The target is endoribonuclease YbeY from Rhizobiales bacterium UBA3134.

Target sequence: MKPRPRRRPAGLQVEIMIDASGWGGLDDIEGLVEGAARAALHACGRPDTGEISVLLTDDQRLRALNLRYRNKDASTNVLSFAAATLPAAQTASQGVCGDIALAFGTIASEAAGEDKAIADHLRHLVIHGTLHLAGYDHENAADADAMEAIEITALASLGIANPYLVSHSESEA

Starting minibinder: MSLRNADGEEEGPPEFLTEKLTYVSTPSDDVAEYRDADGDLWRFERDPVSPNRTTVTITINGDPDLTYTFDVYAPRR

The two are predicted to dock like this:
């Protein structure tokens, strides 16, 4: 049996590791990340309990993780590592456990390209990753719609505009 | 990473994110196997119809009853 590395407190525990200097430009990065994770849990009706570790890293590390775990040698903004889980509807009364890794350079570039603050984009991706840990997925349109609705709710609670309102129908015409 | 042992206890060692893995084999197009520094087998299985998810199973000491399983999710796009 592997050693047990940590205690489970009554509330949500968010552990943050930062190994890239770019994150130093964000004020209260730990508050931003923890607040986003809690907002996700509240928006999906989960108890505010469990253990989440968050790695705030660079593009090179995320590319390496993407290659290792998904056999895809490509940049990515976020990876989520969820314990093998049942669908969210079957686990709704349980806390969440897992890991989230985020790449600064890719996130900063995406925020600039979408004309949004890095802190807002970061919080959206933490919400997205937290919902994966809670058992949400986007394998089909209905699941994707449900997950996006929760993301919008969580983002609104943080004062962040709905990122899915960009004129998709108009820009596609 | 959140790992579950045979007792169902949650474990989240940071070493998982930095573990050195040595390639072993590719049993099929969607499955690759590696070994870690302890010699334990890591099996990576990609769902061909759900490309944003990979299931990883770690088998300790070659014992199929002593395994840890987790899913890795990529962004939507």
């Amino acid at each position: 049996m592997k050693p047990r590395p940590r205690r489970r407190p009554a509330g949500l525990q968010v552990e943050i590791m930062i190994d890239a200097s770019g994150w130093g430009g964000l004020d209260d990065i730990e508050g931003l990340v923890e607040g986003a994770a809690r907002a996700a849990l509240h928006a999906c009706g989960r108890p505010d309990t469990g253990e989440i570790s968050v790695l705030l890293t660079d593009d090179q590390r995320l590319r390496a993780l993407n290659l290792r775990y998904r056999n895809k040698d490509a940049s990515t903004n976020v990876l989520s590592f969820a314990a093998a889980t049942l669908p969210a509807a079957q686990t709704a009364s349980q806390g969440v456990c897992g890991d989230i890794a985020l790449a600064f350079g890719t996130i900063a570039s995406e925020a600039a390209g979408e004309d949004k603050a890095i802190a807002d984009h970061l919080r959206h991706l933490v919400i997205h990753g937290t919902l994966h840990l809670a058992g949400y997925d986007h394998e089909n349109a209905a699941d994707a719609d449900a997950m996006e609705a929760i993301e919008i709710t969580a983002l609104a609670s943080l004062g962040i505009a709905n990122p899915y309102l960009v004129s998709h129908s108009e820009s596609e015409a | 990473m959140s790992l579950r042992n045979a007792d169902g206890e949650e474990e989240g060692p940071p070493e998982f994110l930095t573990e050195k893995l040595t390639y072993v084999s590719t049993p099929s197009d969607d499955v690759a196997e590696y070994r870690d520094a302890d010699g334990d087998l890591w099996r990576f299985e990609r769902d061909p119809v759900s490309p944003n998810r990979t299931t990883v199973t770690i088998t300790i000491n070659g014992d199929p009853d002593l395994t840890y399983t987790f899913d890795v999710y990529a962004p939507r796009r």

All structures and effects on binding described here are computer predictions, not measurements.

## E9P and Y73W

What happens with E9P, at a loop position without steady contact, and Y73W, where the tyrosine pairs backbones with target S80 and rests against A82, H132 and D137?

The pair is predicted to destabilize the complex, and no reliable pose emerges. Tryptophan may be too bulky, though the proline could also be responsible.

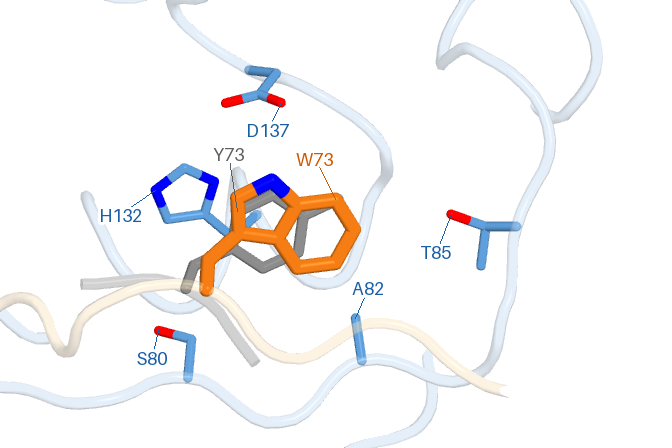
Y73W on the earlier pose near target S80, A82, H132 and D137, with the old side chain gray, the new orange and the target blue. Dashes in these pictures mark polar contacts in a single prediction; the text goes by what most predictions agree on, which may be fewer bonds.

## L17Q and Y73L

How does Y73L at that strand position fare with L17Q, which replaces a helix leucine lying against target L55 and F81?

Destabilization is predicted, with the binding mode uncertain. Losing either a hydrophobic contact or the aromatic ring could explain it.

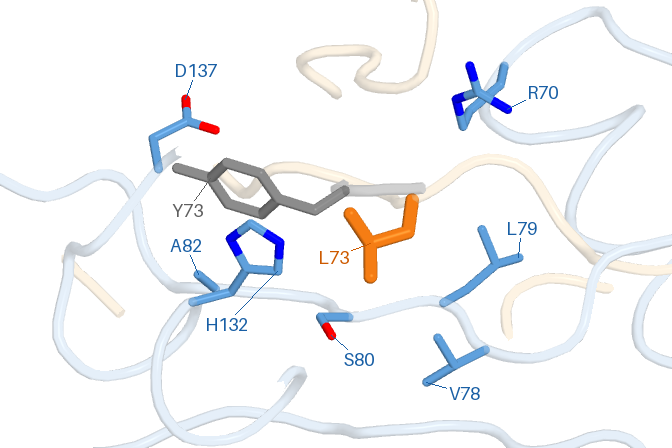
Y73L on the earlier pose, near target S80, A82 and H132.

## E10D and R76G

What do the loop substitutions E10D and R76G do, given that E10 has no steady partner and R76 leans on target H138?

Predicted stability is about unchanged, so neither is kept. G76 hydrogen-bonds to H138 through its backbone and binder R77 reaches target Y164, perhaps compensating for the lost side chain.

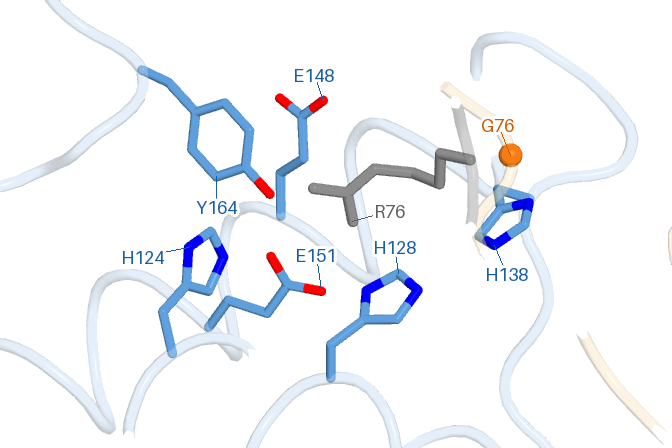
R76G near target H128, H138 and Y164.

## R4Y and G12Y

Neither binder R4 nor G12 touches the target steadily, so what follows from R4Y and G12Y?

Together they are predicted to destabilize the complex greatly, leaving no dependable pose. Contacts offer no explanation, although replacing glycine can restrict a loop's shape.

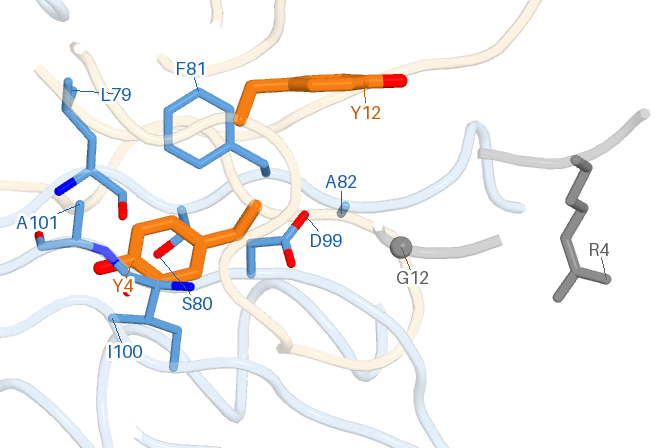
R4Y and G12Y on the earlier pose, near target F81, A82 and D99.

## E11N and K20R

What about E11N, at a loop position with no steady contact, and K20R, where the helix lysine grazes target R68?

The complex is predicted to be about as stable, and the working design stays. N11 brushes target M17, R20 still only grazes R68, and binder Y68 leaves target K2. These contacts appear peripheral.

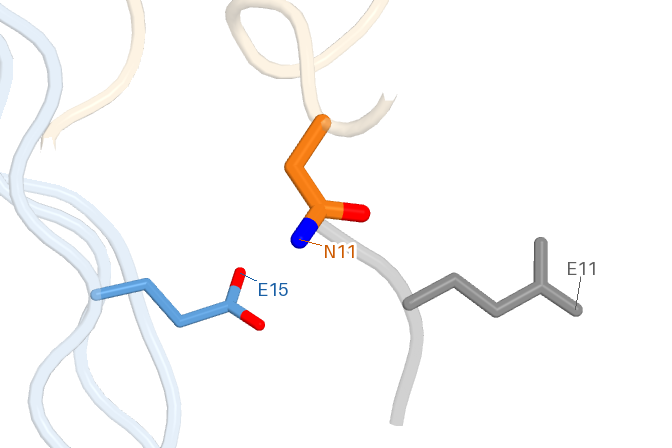
E11N near target E15, with the old binder laid onto the new pose.

## P14W and D71I

What comes of P14W, where the helix proline meets target M17, and D71I, where the strand pairs backbones with target A82?

The prediction is a destabilized complex with no trustworthy pose. Proline may help start the helix, or position 71 may disfavor isoleucine; the effects cannot be separated.

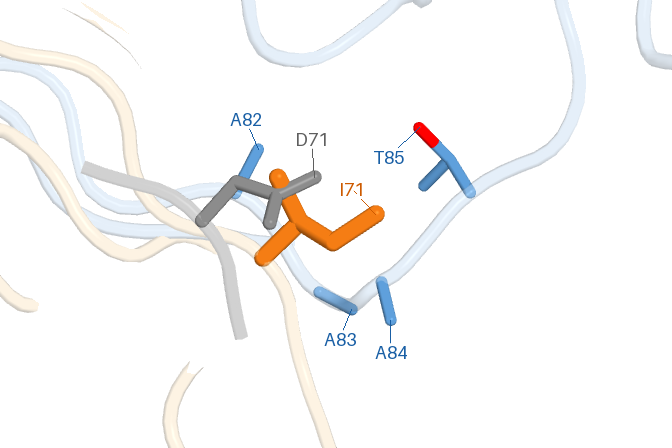
D71I on the earlier pose, beside target A82 through T85.

## F44E and P75H

How do F44E and P75H play out, when the strand's F44 lies against target R68 and Y69 and the loop's P75 against V78?

They leave predicted stability roughly level and are not kept. H75 reaches target N77, V78, L125 and H128, while E44 retains only Y69 and hydrogen bonds to R68 and H138 disappear elsewhere. Gains and losses may cancel.

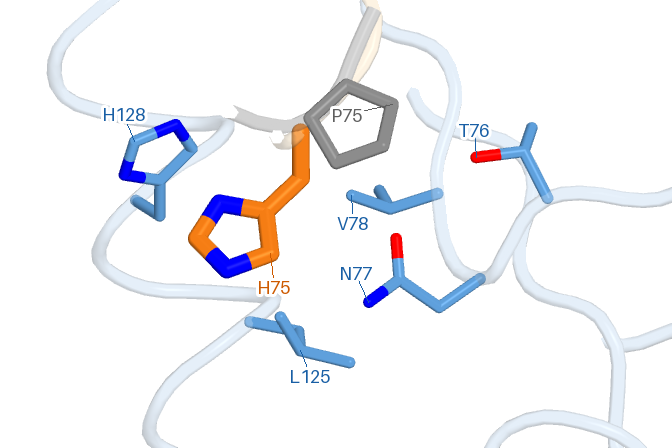
P75H near target N77, V78, L125 and H128.

## T18A and E19D

What if the helix takes T18A and E19D, where T18 grazes target R61 and R68 and E19 hydrogen-bonds to R68 through its backbone?

This design is predicted to stabilize the complex and becomes the working design. The pose shifts, both new residues only brush R68, and contacts with target L55 and Y69 are lost elsewhere. The contacts do not explain the gain.

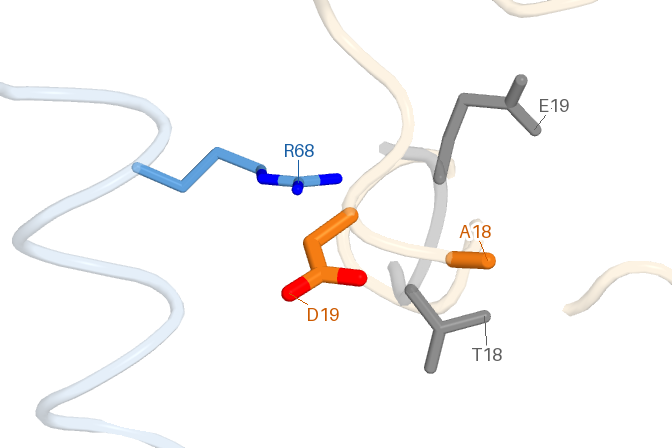
T18A and E19D near target R68, with the old binder laid onto the new pose.

## R4F and Y73H

What results from R4F, still without a steady partner, and Y73H, where tyrosine now pairs with target S80 and touches A82 and H132?

A large destabilization is predicted, and the pose is unresolved. Both positions have figured in earlier setbacks, so either could be responsible.

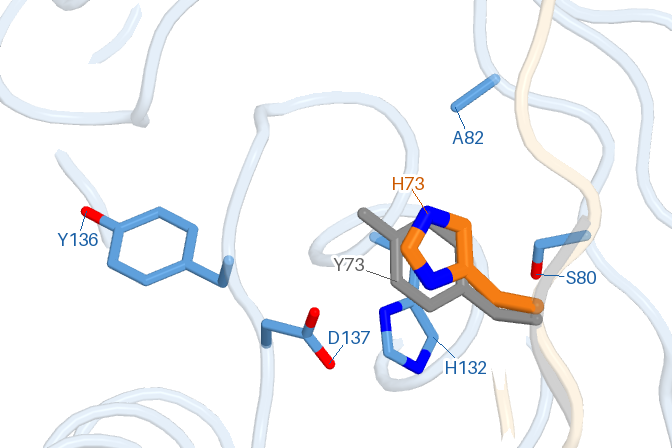
Y73H near target S80, A82 and H132.

## E15K and R77M

Binder E15 now rests on target L65 and binder R77 forms a salt bridge with E110, so what do E15K and R77M do?

They are predicted to destabilize the complex. In a shifted pose, K15 has no steady contact and M77 just skims target N77. Losing the charge pair may contribute.

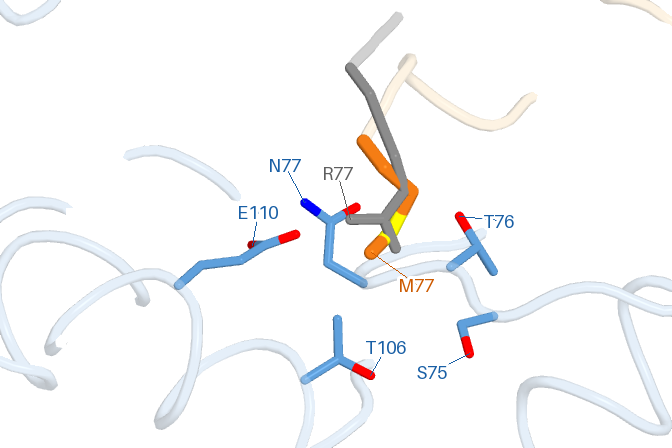
R77M near target N77 and E110.

## F16L, D71E and P75Y

How do F16L, D71E and P75Y combine, where F16 touches target L55, R61 and L65, D71 pairs with A82, and P75 meets V78 and H128?

Stabilization is predicted, and all three join the working design. As the pose shifts, L16 contacts target L65 and F81 and hydrogen-bonds through its backbone to Y69. E71 preserves the pairing, and Y75 settles against target H124, L125 and H128. Its ring may cover that helix better than proline, but no substitution is isolated.

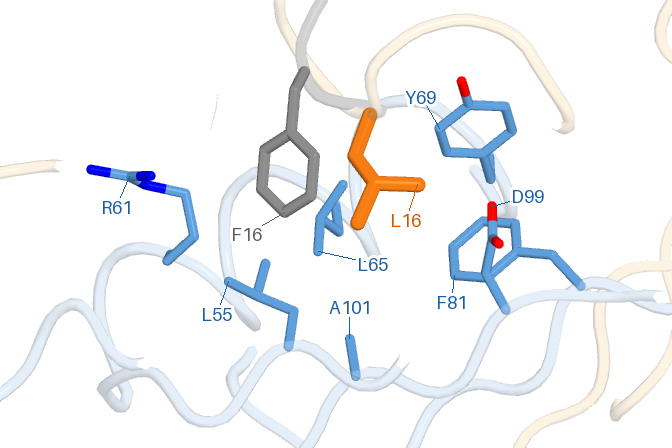
F16L near target L55, L65, Y69 and F81.

## D47R and D65E

What is the effect of D47R in a strand and D65E in a loop, where neither aspartate has a steady target contact?

The complex is predicted to be stabilized, and both carry forward. Neither new residue engages the target, but the pose moves: binder D29, Y34 and R46 gain contacts with target N71, R68 and L67, respectively, while L16 and L17 lose some. The benefit is probably indirect.

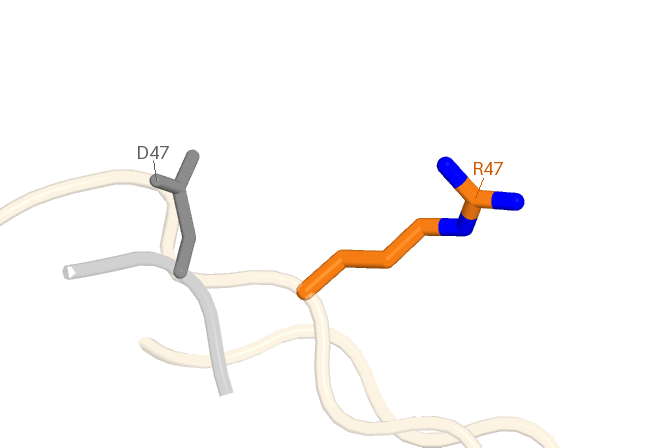
D47R, with the old binder laid onto the new pose and no target residue close enough to draw.

## E15S and R76P

What happens with E15S and R76P, when binder E15 now forms a salt bridge with target R4 and R76 skims H138 and Y164?

These are predicted to stabilize the complex and enter the working design. In the shifted pose, S15 nestles against target L55 and F81 and hydrogen-bonds to D99. P76 rests on H128 and H138, and binder M1 gains target F81, A82 and A83. A small, uncharged hydrogen-bond donor plausibly suits the space beside D99, though proline may share the credit.

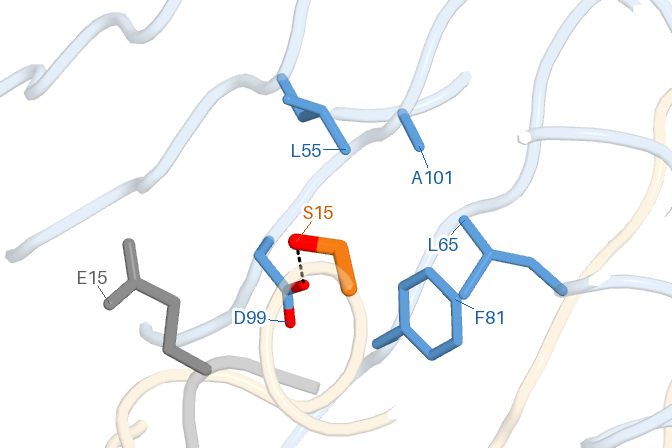
E15S near target L55, F81 and D99, with the old binder laid onto the new pose.

## S15D, R46S and E71W

What do S15D, R46S and E71W bring? Binder S15 holds those L55, F81 and D99 contacts, R46 bonds to target R68's backbone and touches Y69 and N71, and E71 pairs with A82 and touches T85.

The three are predicted to destabilize the complex substantially. The pose changes, D15 merely grazes target M1, and the binder's own M1 loses its contacts. S46 bonds to target Y69's backbone, and W71 keeps the pairing while touching A84. Repulsion between D15 and target D99 is one plausible cause.

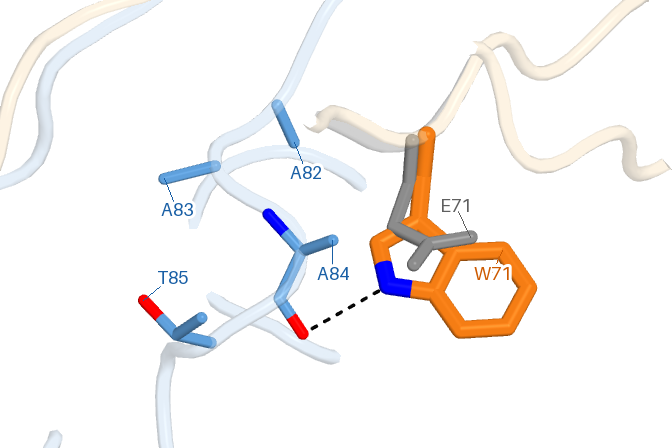
E71W beside target A82, A84 and T85.

## R53N and Y73R

How do the strand substitutions R53N and Y73R fare, where R53 forms salt bridges with target D137 and E139, and Y73 pairs with S80 and touches A82, H132 and D137?

Predicted stability falls. The pose shifts, N53 hardly reaches E139, and R73 keeps only the S80 pairing and H132. Lost charge pairing and reduced packing probably both matter.

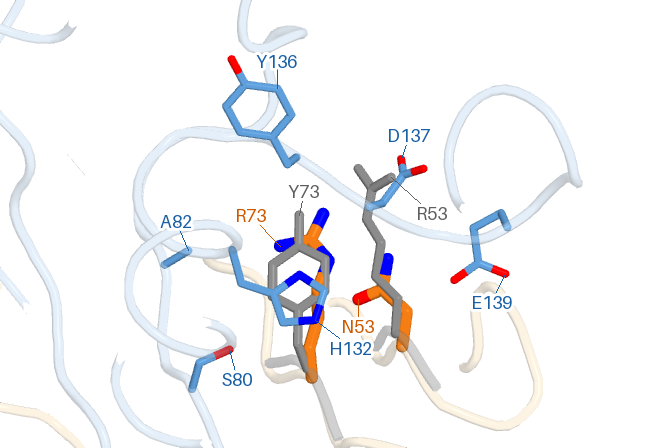
R53N and Y73R near target S80, H132, D137 and E139.

## L21Q and A74K

What about L21Q, where the loop backbone hydrogen-bonds to target R68, and A74K, where the strand alanine sits against target R70?

The pair is predicted to destabilize the complex sharply. Q21 bonds to and rests on R68, K74 still touches R70, and binder L16 displaces P14 at target Y69. Lysine beside arginine may be repulsive, though it is not tested alone.

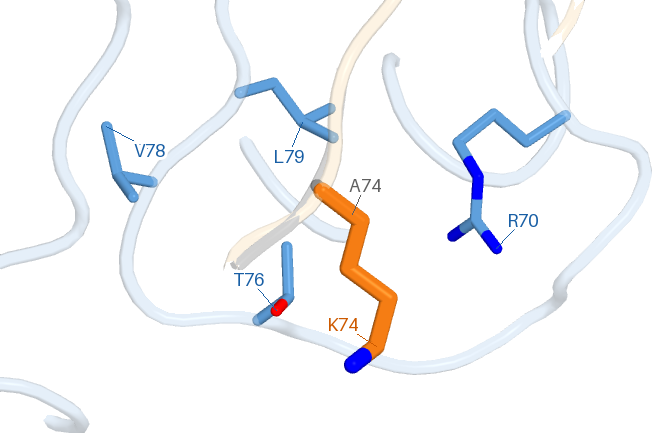
A74K near target R70 and V78.

## What the predictions favor

The best design carries E15S, F16L, T18A, E19D, D47R, D65E, D71E, P75Y and R76P. It is predicted, with a confident interface, to form a far more stable complex than the starting minibinder.

Final sequence: MSLRNADGEEEGPPSLLADKLTYVSTPSDDVAEYRDADGDLWRFERRPVSPNRTTVTITINGDPELTYTFEVYAYPR

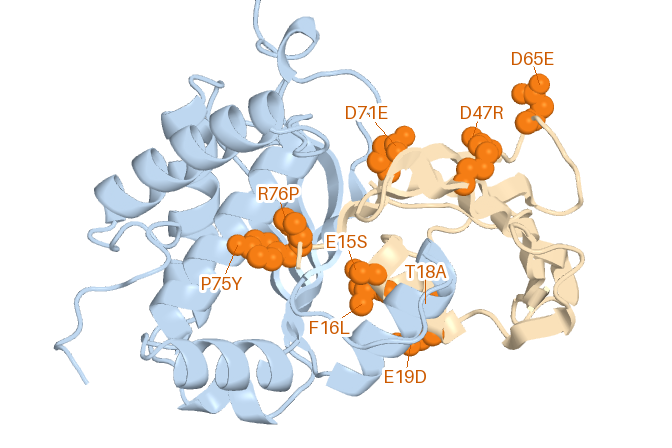
The final complex, with the target pale blue, the binder pale orange and substituted side chains as orange spheres.

The predictions favor a binder strand whose positions 71 and 73 pair backbones with target A82 and S80. Tyrosine is preferred at 73, since every design replacing it fares worse, though always with another substitution present. Hydrophobic binder residues F44, V56, F70 and V72 surround target Y69, while an aromatic ring at 75 and proline at 76 cover the histidine-rich patch around H128.

The modelled interface also favors a small hydrogen-bond donor at binder position 15 beside target D99, leucine at 16 against M17 and L55, and arginine at 53 facing D137 and E139. With the caveat that substitutions come in groups, the predictions argue against charge at binder position 15, lysine at 74 and aromatic residues at 4.